# Edits to a minibinder against a Synechococcus DUF1830 domain-containing protein

Target, a DUF1830 domain-containing protein from Synechococcus: MEYCYHNRSAALVVLRSDQEDFYMEKVAFPFDMVSFNAPAAAKVFVWGYCNGSVEVIDSFIVGESDDCS

Starting minibinder: SPADLALARLADKILKELIEKAPGMTLSELEDYAEQAWNIIMEAAPPTMSEAFRKILEESYLRAYRIALERHAAAQKSGKGGGGKKKKNNNN

This is the structural model for those sequences.
Amino acid sequence: MEYCYHNRSAALVVLRSDQEDFYMEKVAFPFDMVSFNAPAAAKVFVWGYCNGSVEVIDSFIVGESDDCS
Amino acid sequence: SPADLALARLADKILKELIEKAPGMTLSELEDYAEQAWNIIMEAAPPTMSEAFRKILEESYLRAYRIALERHAAAQKSGKGGGGKKKKNNNN
């Protein structure tokens, strides 16, 4: 299924999934919307550069925060 | 080497998208996003990364940034861009 992520921050982020059946690494520029294919209820981690380090700054389950449209 | 390949793939994705999105950015946005991109790449780098590989990544980053700047400038001439305006005498 195709899903959408809206990066509502001024930070460049990397979307990553670490599930057995779903491996994804997608870049989302500030304020951009990106789409990707994922299984239902997949968990996505948002990695961003924050105060001199890269760390997980958010996470979501696909279908809970879909606002591409 | 597997970690080096993973970093190269991430860097390629980030830098390719920087180039693709550059026409739609303001110059200020392009500069800021390029800096963020480099910070992410360097923070993702494994501590065992060879000096030769690091130099290749840095060269690729600088080349990509120059290409992005060129695409941004070209888009300003076509009257497109998220804050672009035509100025012909910037270098005069």
């Amino acid at each position: 299924m195709e899903y959408c992520y809206h990066n509502r921050s001024a930070a460049l982020v990397v979307l990553r999934s670490d599930q057995e059946d779903f491996y994804m690494e997608k870049v989302a520029f500030p304020f951009d919307m990106v789409s990707f294919n994922a299984p239902a209820a997949a968990k996505v981690f948002v990695w961003g550069y924050c105060n001199g380090s890269v760390e997980v700054i958010d996470s979501f389950i696909v279908g809970e925060s879909d606002d591409c449209s | 080497s597997p970690a080096d390949l993973a970093l190269a793939r991430l860097a390629d994705k980030i830098l390719k998208e920087l180039i693709e999105k550059a026409p739609g950015m303001t110059l200020s946005e392009l500069e800021d996003y390029a800096e963020q991109a480099w910070n992410i790449i360097m923070e993702a780098a494994p501590p065992t990364m060879s000096e030769a590989f690091r130099k290749i990544l840095e060269e690729s980053y600088l080349r990509a940034y120059r290409i992005a700047l060129e695409r941004h400038a070209a888009a300003q001439k076509s009257g497109k861009g998220g804050g672009g305006k035509k100025k012909k005498n910037n270098n005069n």

All structures and binding changes here are computed predictions, with no measurement to confirm them.

## Side chains along helices 1 and 2

What does Lys13→Arg in binder helix 1 do to the starting design, the first template?

Prediction: Predicted binding is much weaker. Lys13 forms a salt bridge with target Glu25 and hydrogen-bonds to its backbone, whereas the mutant cannot be placed reliably. Arginine keeps the charge, so lysine's shape probably matters too.

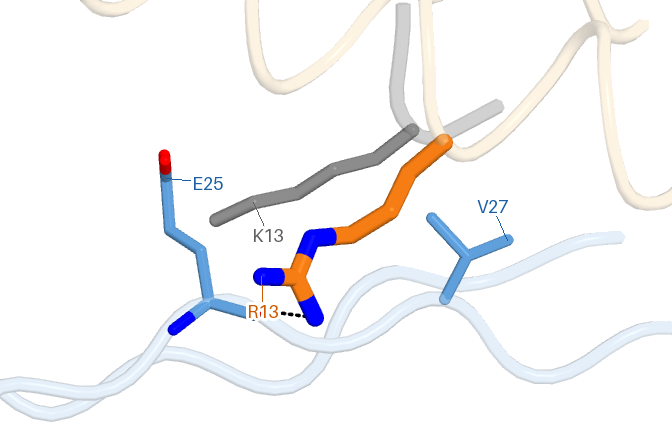
Lys13→Arg beside target Glu25 and Val27, with the old side chain gray, the new one orange and target residues blue. These views use one predicted model apiece and draw its polar contacts as dashes; the text follows the consensus of the predictions, so the two can differ.

How does Leu18→Gln, further along helix 1, fare?

Prediction: The mutant is a far poorer predicted binder than the template. Leu18 rests against target Phe29, and with glutamine no dependable complex emerges. A polar amide is probably a poor partner for that hydrophobic ring.

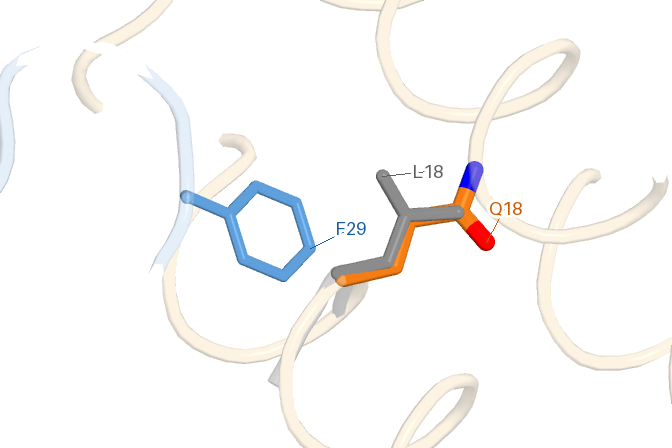
Leu18→Gln, laid onto the template's pose, with target Phe29.

What follows from Ala37→Lys in helix 2?

Prediction: The edit is predicted to be very damaging. Ala37 only grazes target Leu12, and the mutant's placement is uncertain. A long, charged side chain may not fit beside this nonpolar residue.

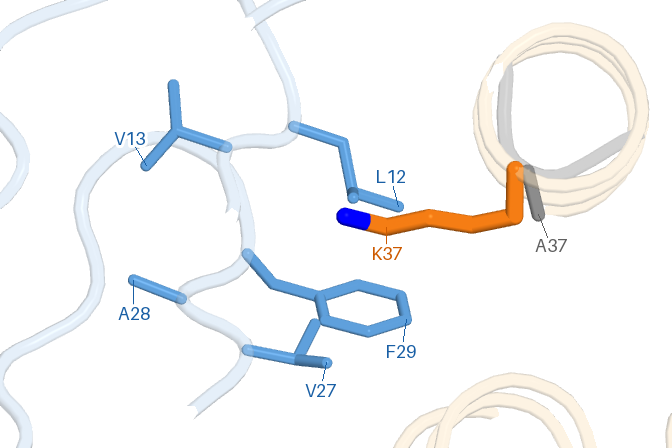
Ala37→Lys, overlaid on the template's pose, with target Leu12, Val13, Val27, Ala28 and Phe29.

Does Glu43→Gln in helix 2 change anything?

Prediction: Predicted binding is about the same, and the template stays. Glu43 lies against target Ser53 and Val54. Glutamine loses Ser53 but keeps Val54 and hydrogen-bonds to its backbone, so removing the charge and adding this bond bring no evident net gain.

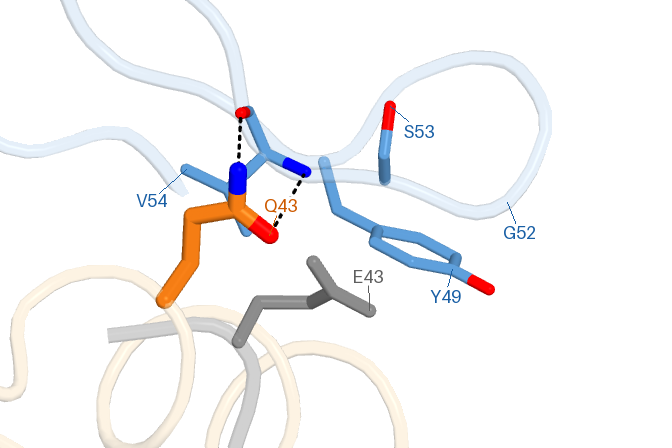
Glu43→Gln with target Tyr49, Gly52, Ser53 and Val54.

What is the effect of Tyr33→Gly in helix 2?

Prediction: It is predicted to impair binding. Tyr33 covers Phe29 and Pro30 in a target loop, and the mutant has no well-defined bound position. Glycine offers no side chain for packing and may also loosen the helix.

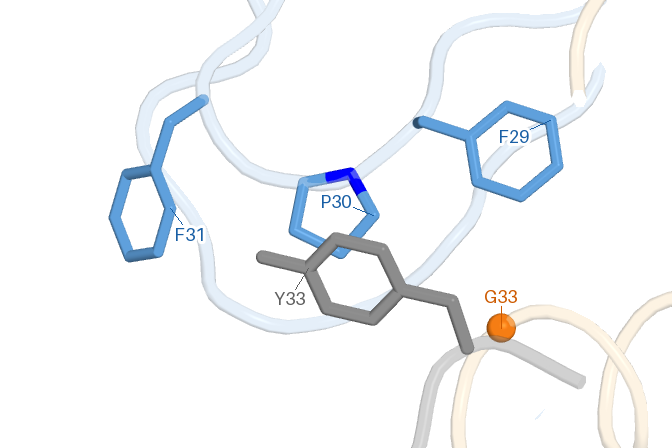
Tyr33→Gly with target Phe29, Pro30 and Phe31.

How does helix 2 take Asn39→Phe?

Prediction: The edit is predicted to be tolerated, without benefit, and is not kept. Both side chains touch target Tyr49, and the larger ring finds no additional partner.

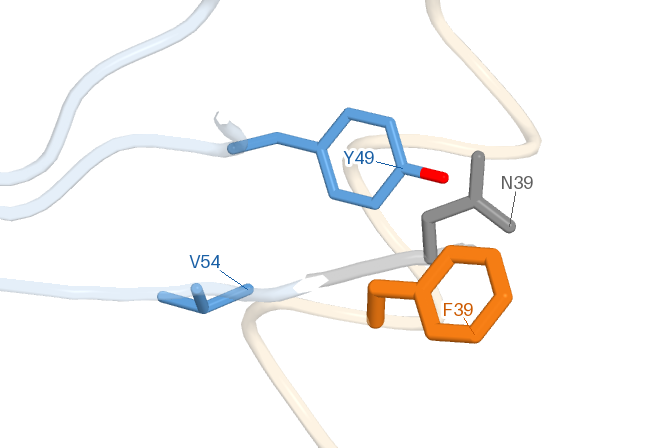
Asn39→Phe with target Tyr49 and Val54.

What about Leu10→Lys in helix 1?

Prediction: Predicted binding is far weaker. Leu10 sits against Val14 and Glu25 on the target's strands, while the mutant finds no convincing placement. Although Glu25 is acidic, leucine's branched, nonpolar shape seems to suit this spot better than a positive charge.

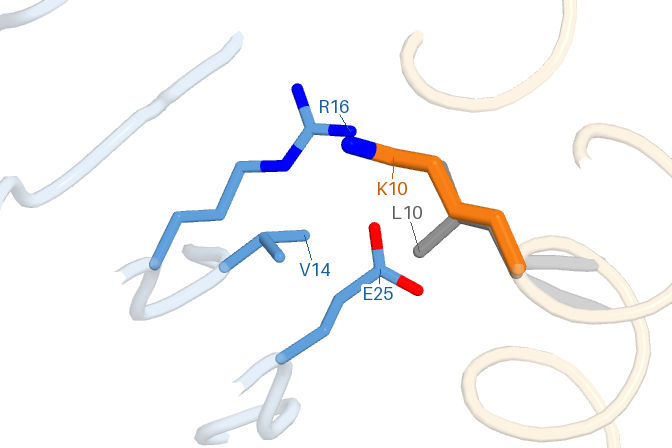
Leu10→Lys, laid onto the template's pose, with target Val14, Arg16 and Glu25.

## The target loop at Phe29 and Pro30

What happens with Tyr33→Phe in the binder?

Prediction: This edit is predicted to be very harmful. Tyrosine contacts target Phe29 and Pro30, and without its hydroxyl the complex is no longer modelled reliably. Those contacts do not explain why phenylalanine costs more than glycine.

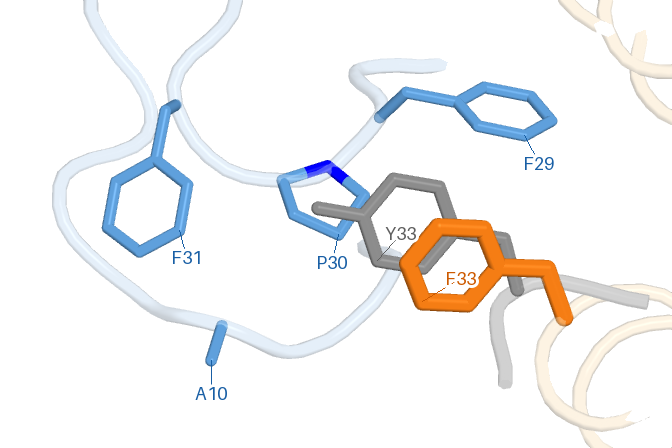
Tyr33→Phe with target Ala10, Phe29, Pro30 and Phe31.

And with Tyr33→Trp?

Prediction: The mutant is a much poorer predicted binder. No trustworthy arrangement replaces tyrosine's packing against target Phe29 and Pro30. An aromatic ring alone is apparently not enough here.

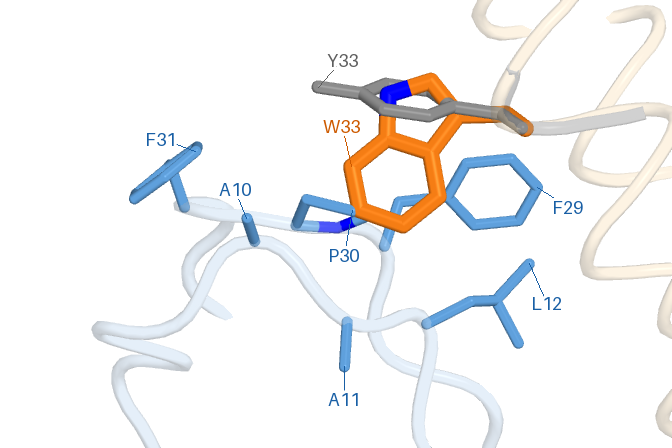
Tyr33→Trp, overlaid on the template's pose, with target residues including Leu12, Phe29 and Pro30.

## The target strands around Val54

How does Glu43→Ala in binder helix 2 compare with the template?

Prediction: It is predicted to improve binding, and this mutant becomes the template. Alanine keeps the contacts with target Ser53 and Val54 and adds Tyr49, although binder Ile40 loses touch with Val54. Since glutamine makes no difference, smaller size is a likelier cause than loss of charge.

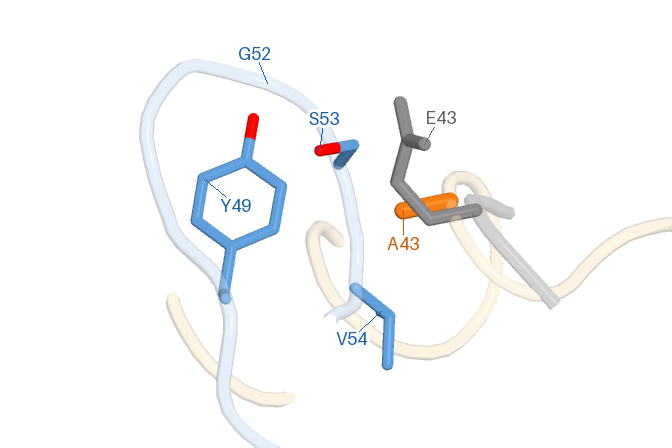
Glu43→Ala with target Tyr49, Gly52, Ser53 and Val54.

What does Ile40→Phe do, one helical turn away?

Prediction: Predicted binding is stronger, and the edit joins the template. Ile40 touches only target Leu12, whereas phenylalanine also reaches Val14, Trp47, Gly48 and Val54. The ring appears to fill a hydrophobic patch that isoleucine leaves mostly uncovered. Elsewhere, binder Lys13 gains packing against target Glu25, and binder Ala43 parts from Val54.

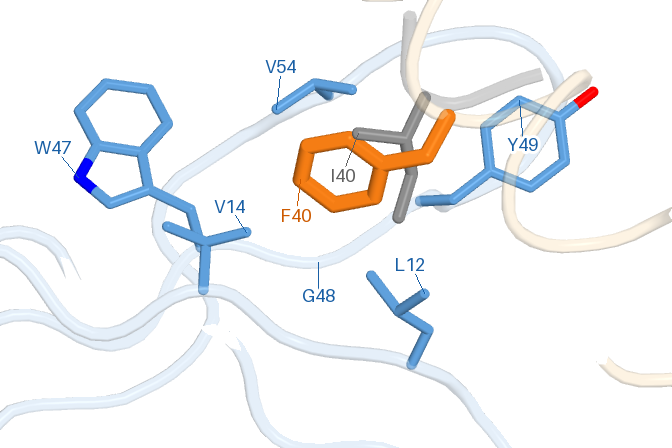
Ile40→Phe with target Leu12, Val14, Trp47, Gly48, Tyr49 and Val54.

What comes of Ala43→Gly?

Prediction: The edit is predicted to be advantageous and is carried forward. Alanine's contacts with target Tyr49 and Ser53 give way to a hydrogen bond between the backbones of Gly43 and target Val54. Binder Phe40 gains target Val13, while binder Lys13 and Lys21 lose packing against target Glu25 and Asp32, respectively. Glycine usually destabilizes helices, but here it may let the two backbones approach.

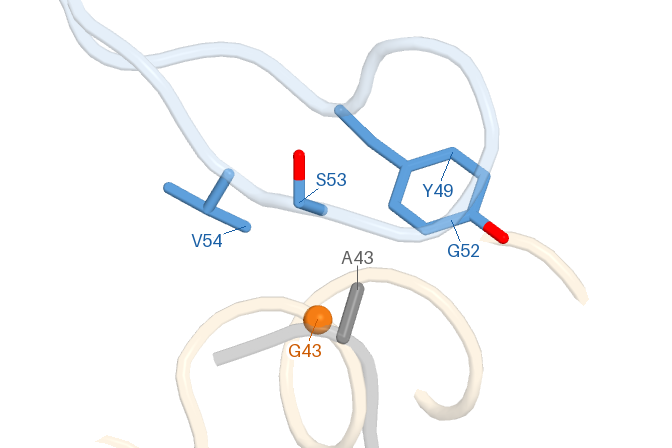
Ala43→Gly with target Tyr49, Gly52, Ser53 and Val54.

How does this template respond to Phe40→Gln?

Prediction: The edit is predicted to impair binding severely. Phe40 spans target Leu12, Val13, Val14, Trp47, Gly48 and Val54, and the mutant cannot be positioned with confidence. A smaller, polar side chain presumably cannot replace the ring on this hydrophobic surface.

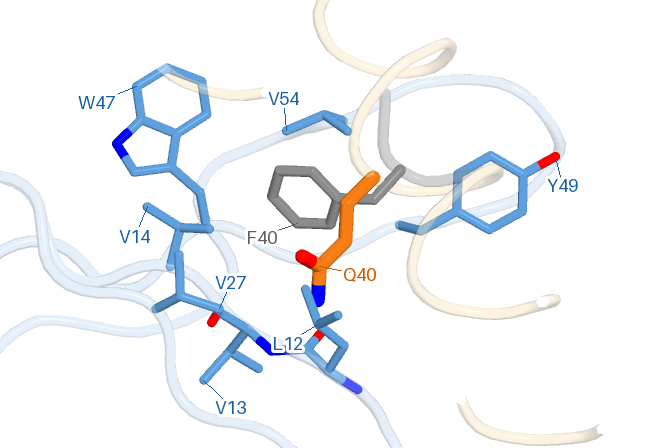
Phe40→Gln, laid onto the template's pose, with target residues including Leu12, Val14, Trp47 and Val54.

## Contacts around the hydrophobic patch

What is the result of Leu10→Tyr in binder helix 1?

Prediction: The mutant is a far poorer predicted binder. Tyrosine touches target Val14 and Glu25, as leucine does, but other contacts shift. Binder Lys13 loses its salt bridge to target Glu25, binder Lys21 leaves target Phe29, and binder Phe40 leaves target Val13. New packing of Lys13 against Glu25, and of Lys13 and binder Glu17 against target Val27, does not compensate. The bulkier ring may displace the helix.

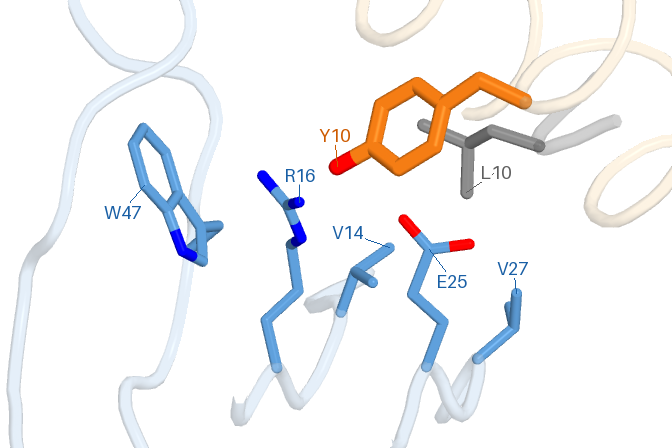
Leu10→Tyr with target Val14, Arg16, Glu25, Val27 and Trp47.

Where does Gly43→Met in helix 2 lead?

Prediction: Predicted binding is much weaker. The backbone hydrogen bond to target Val54 disappears, and methionine touches target Gly52 instead. Binder Asn39 and Phe40 also lose target Tyr49 and Val13, respectively, which suggests that a long side chain holds the helix off the strands.

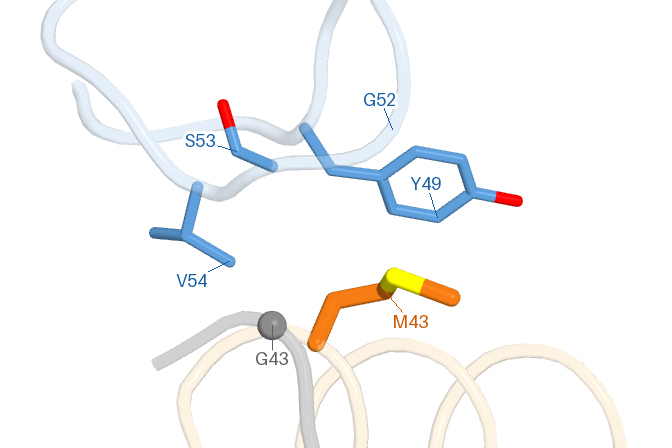
Gly43→Met with target Tyr49, Gly52, Ser53 and Val54.

How does Tyr33→Ile in helix 2 fare?

Prediction: It is predicted to be harmless but no better, so tyrosine stays. Isoleucine keeps the contacts with target Phe29 and Pro30, while binder Met25 gains Phe29 and binder Phe40 loses target Val13. The contacts do not explain why isoleucine is accepted when phenylalanine and tryptophan are not, and those edits belong to a different template.

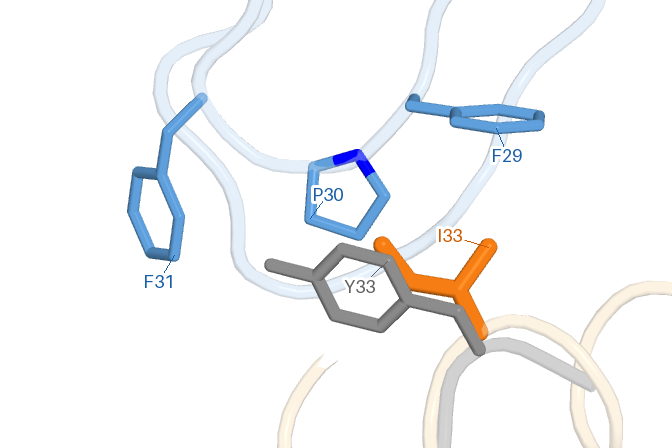
Tyr33→Ile with target Phe29, Pro30 and Phe31.

What does Asn39→Ile do in the same helix?

Prediction: Predicted binding is essentially unchanged, and the edit is not kept. Isoleucine leans on target Tyr49 as asparagine does, while binder Phe40 loses target Val13. As with phenylalanine, extra hydrophobicity seems to add little here.

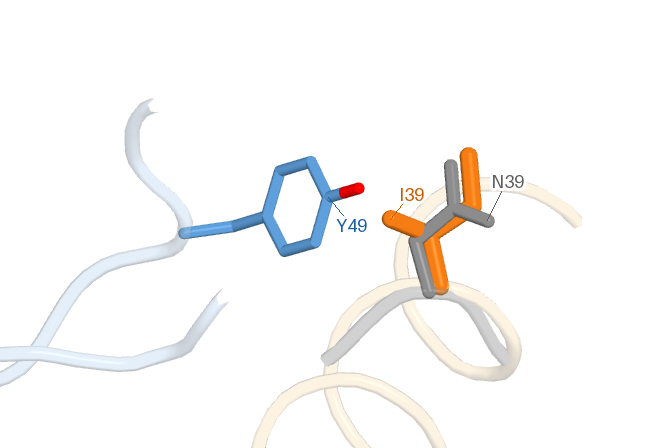
Asn39→Ile with target Tyr49.

## The whole interface

The best design carries Ile40→Phe and Glu43→Gly, the latter reached through alanine. It is a far better predicted binder than the start, and its interface is modelled with confidence.

Its sequence: SPADLALARLADKILKELIEKAPGMTLSELEDYAEQAWNFIMGAAPPTMSEAFRKILEESYLRAYRIALERHAAAQKSGKGGGGKKKKNNNN

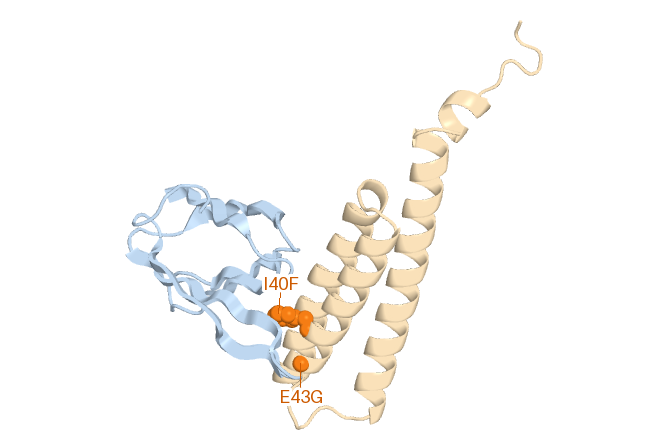
The final complex, with the target pale blue, the binder pale orange and the side chains that differ from the start as orange spheres.

What does this target want from a binder?

On helix 2, the predictions favor phenylalanine at position 40, covering the hydrophobic patch around target Leu12, Val14 and Trp47. At position 43 they favor glycine, whose backbone bonds to target Val54. Position 39 accepts asparagine, phenylalanine or isoleucine, and position 33 accepts tyrosine or, in the best design, isoleucine. Binder Gln36 hydrogen-bonds to the backbone of target Ala10 and Leu12, though no mutant tests it.

On helix 1, they favor Leu10 against target Val14, Lys13 paired with target Glu25, and Leu18 against target Phe29.

They disfavor glutamine at binder positions 18 and 40, lysine at 10 and 37, and the added bulk of tyrosine at 10 or methionine at 43. Glycine and tryptophan at 33 are also predicted to impair binding in the starting design, as are the seemingly conservative Tyr33→Phe and Lys13→Arg.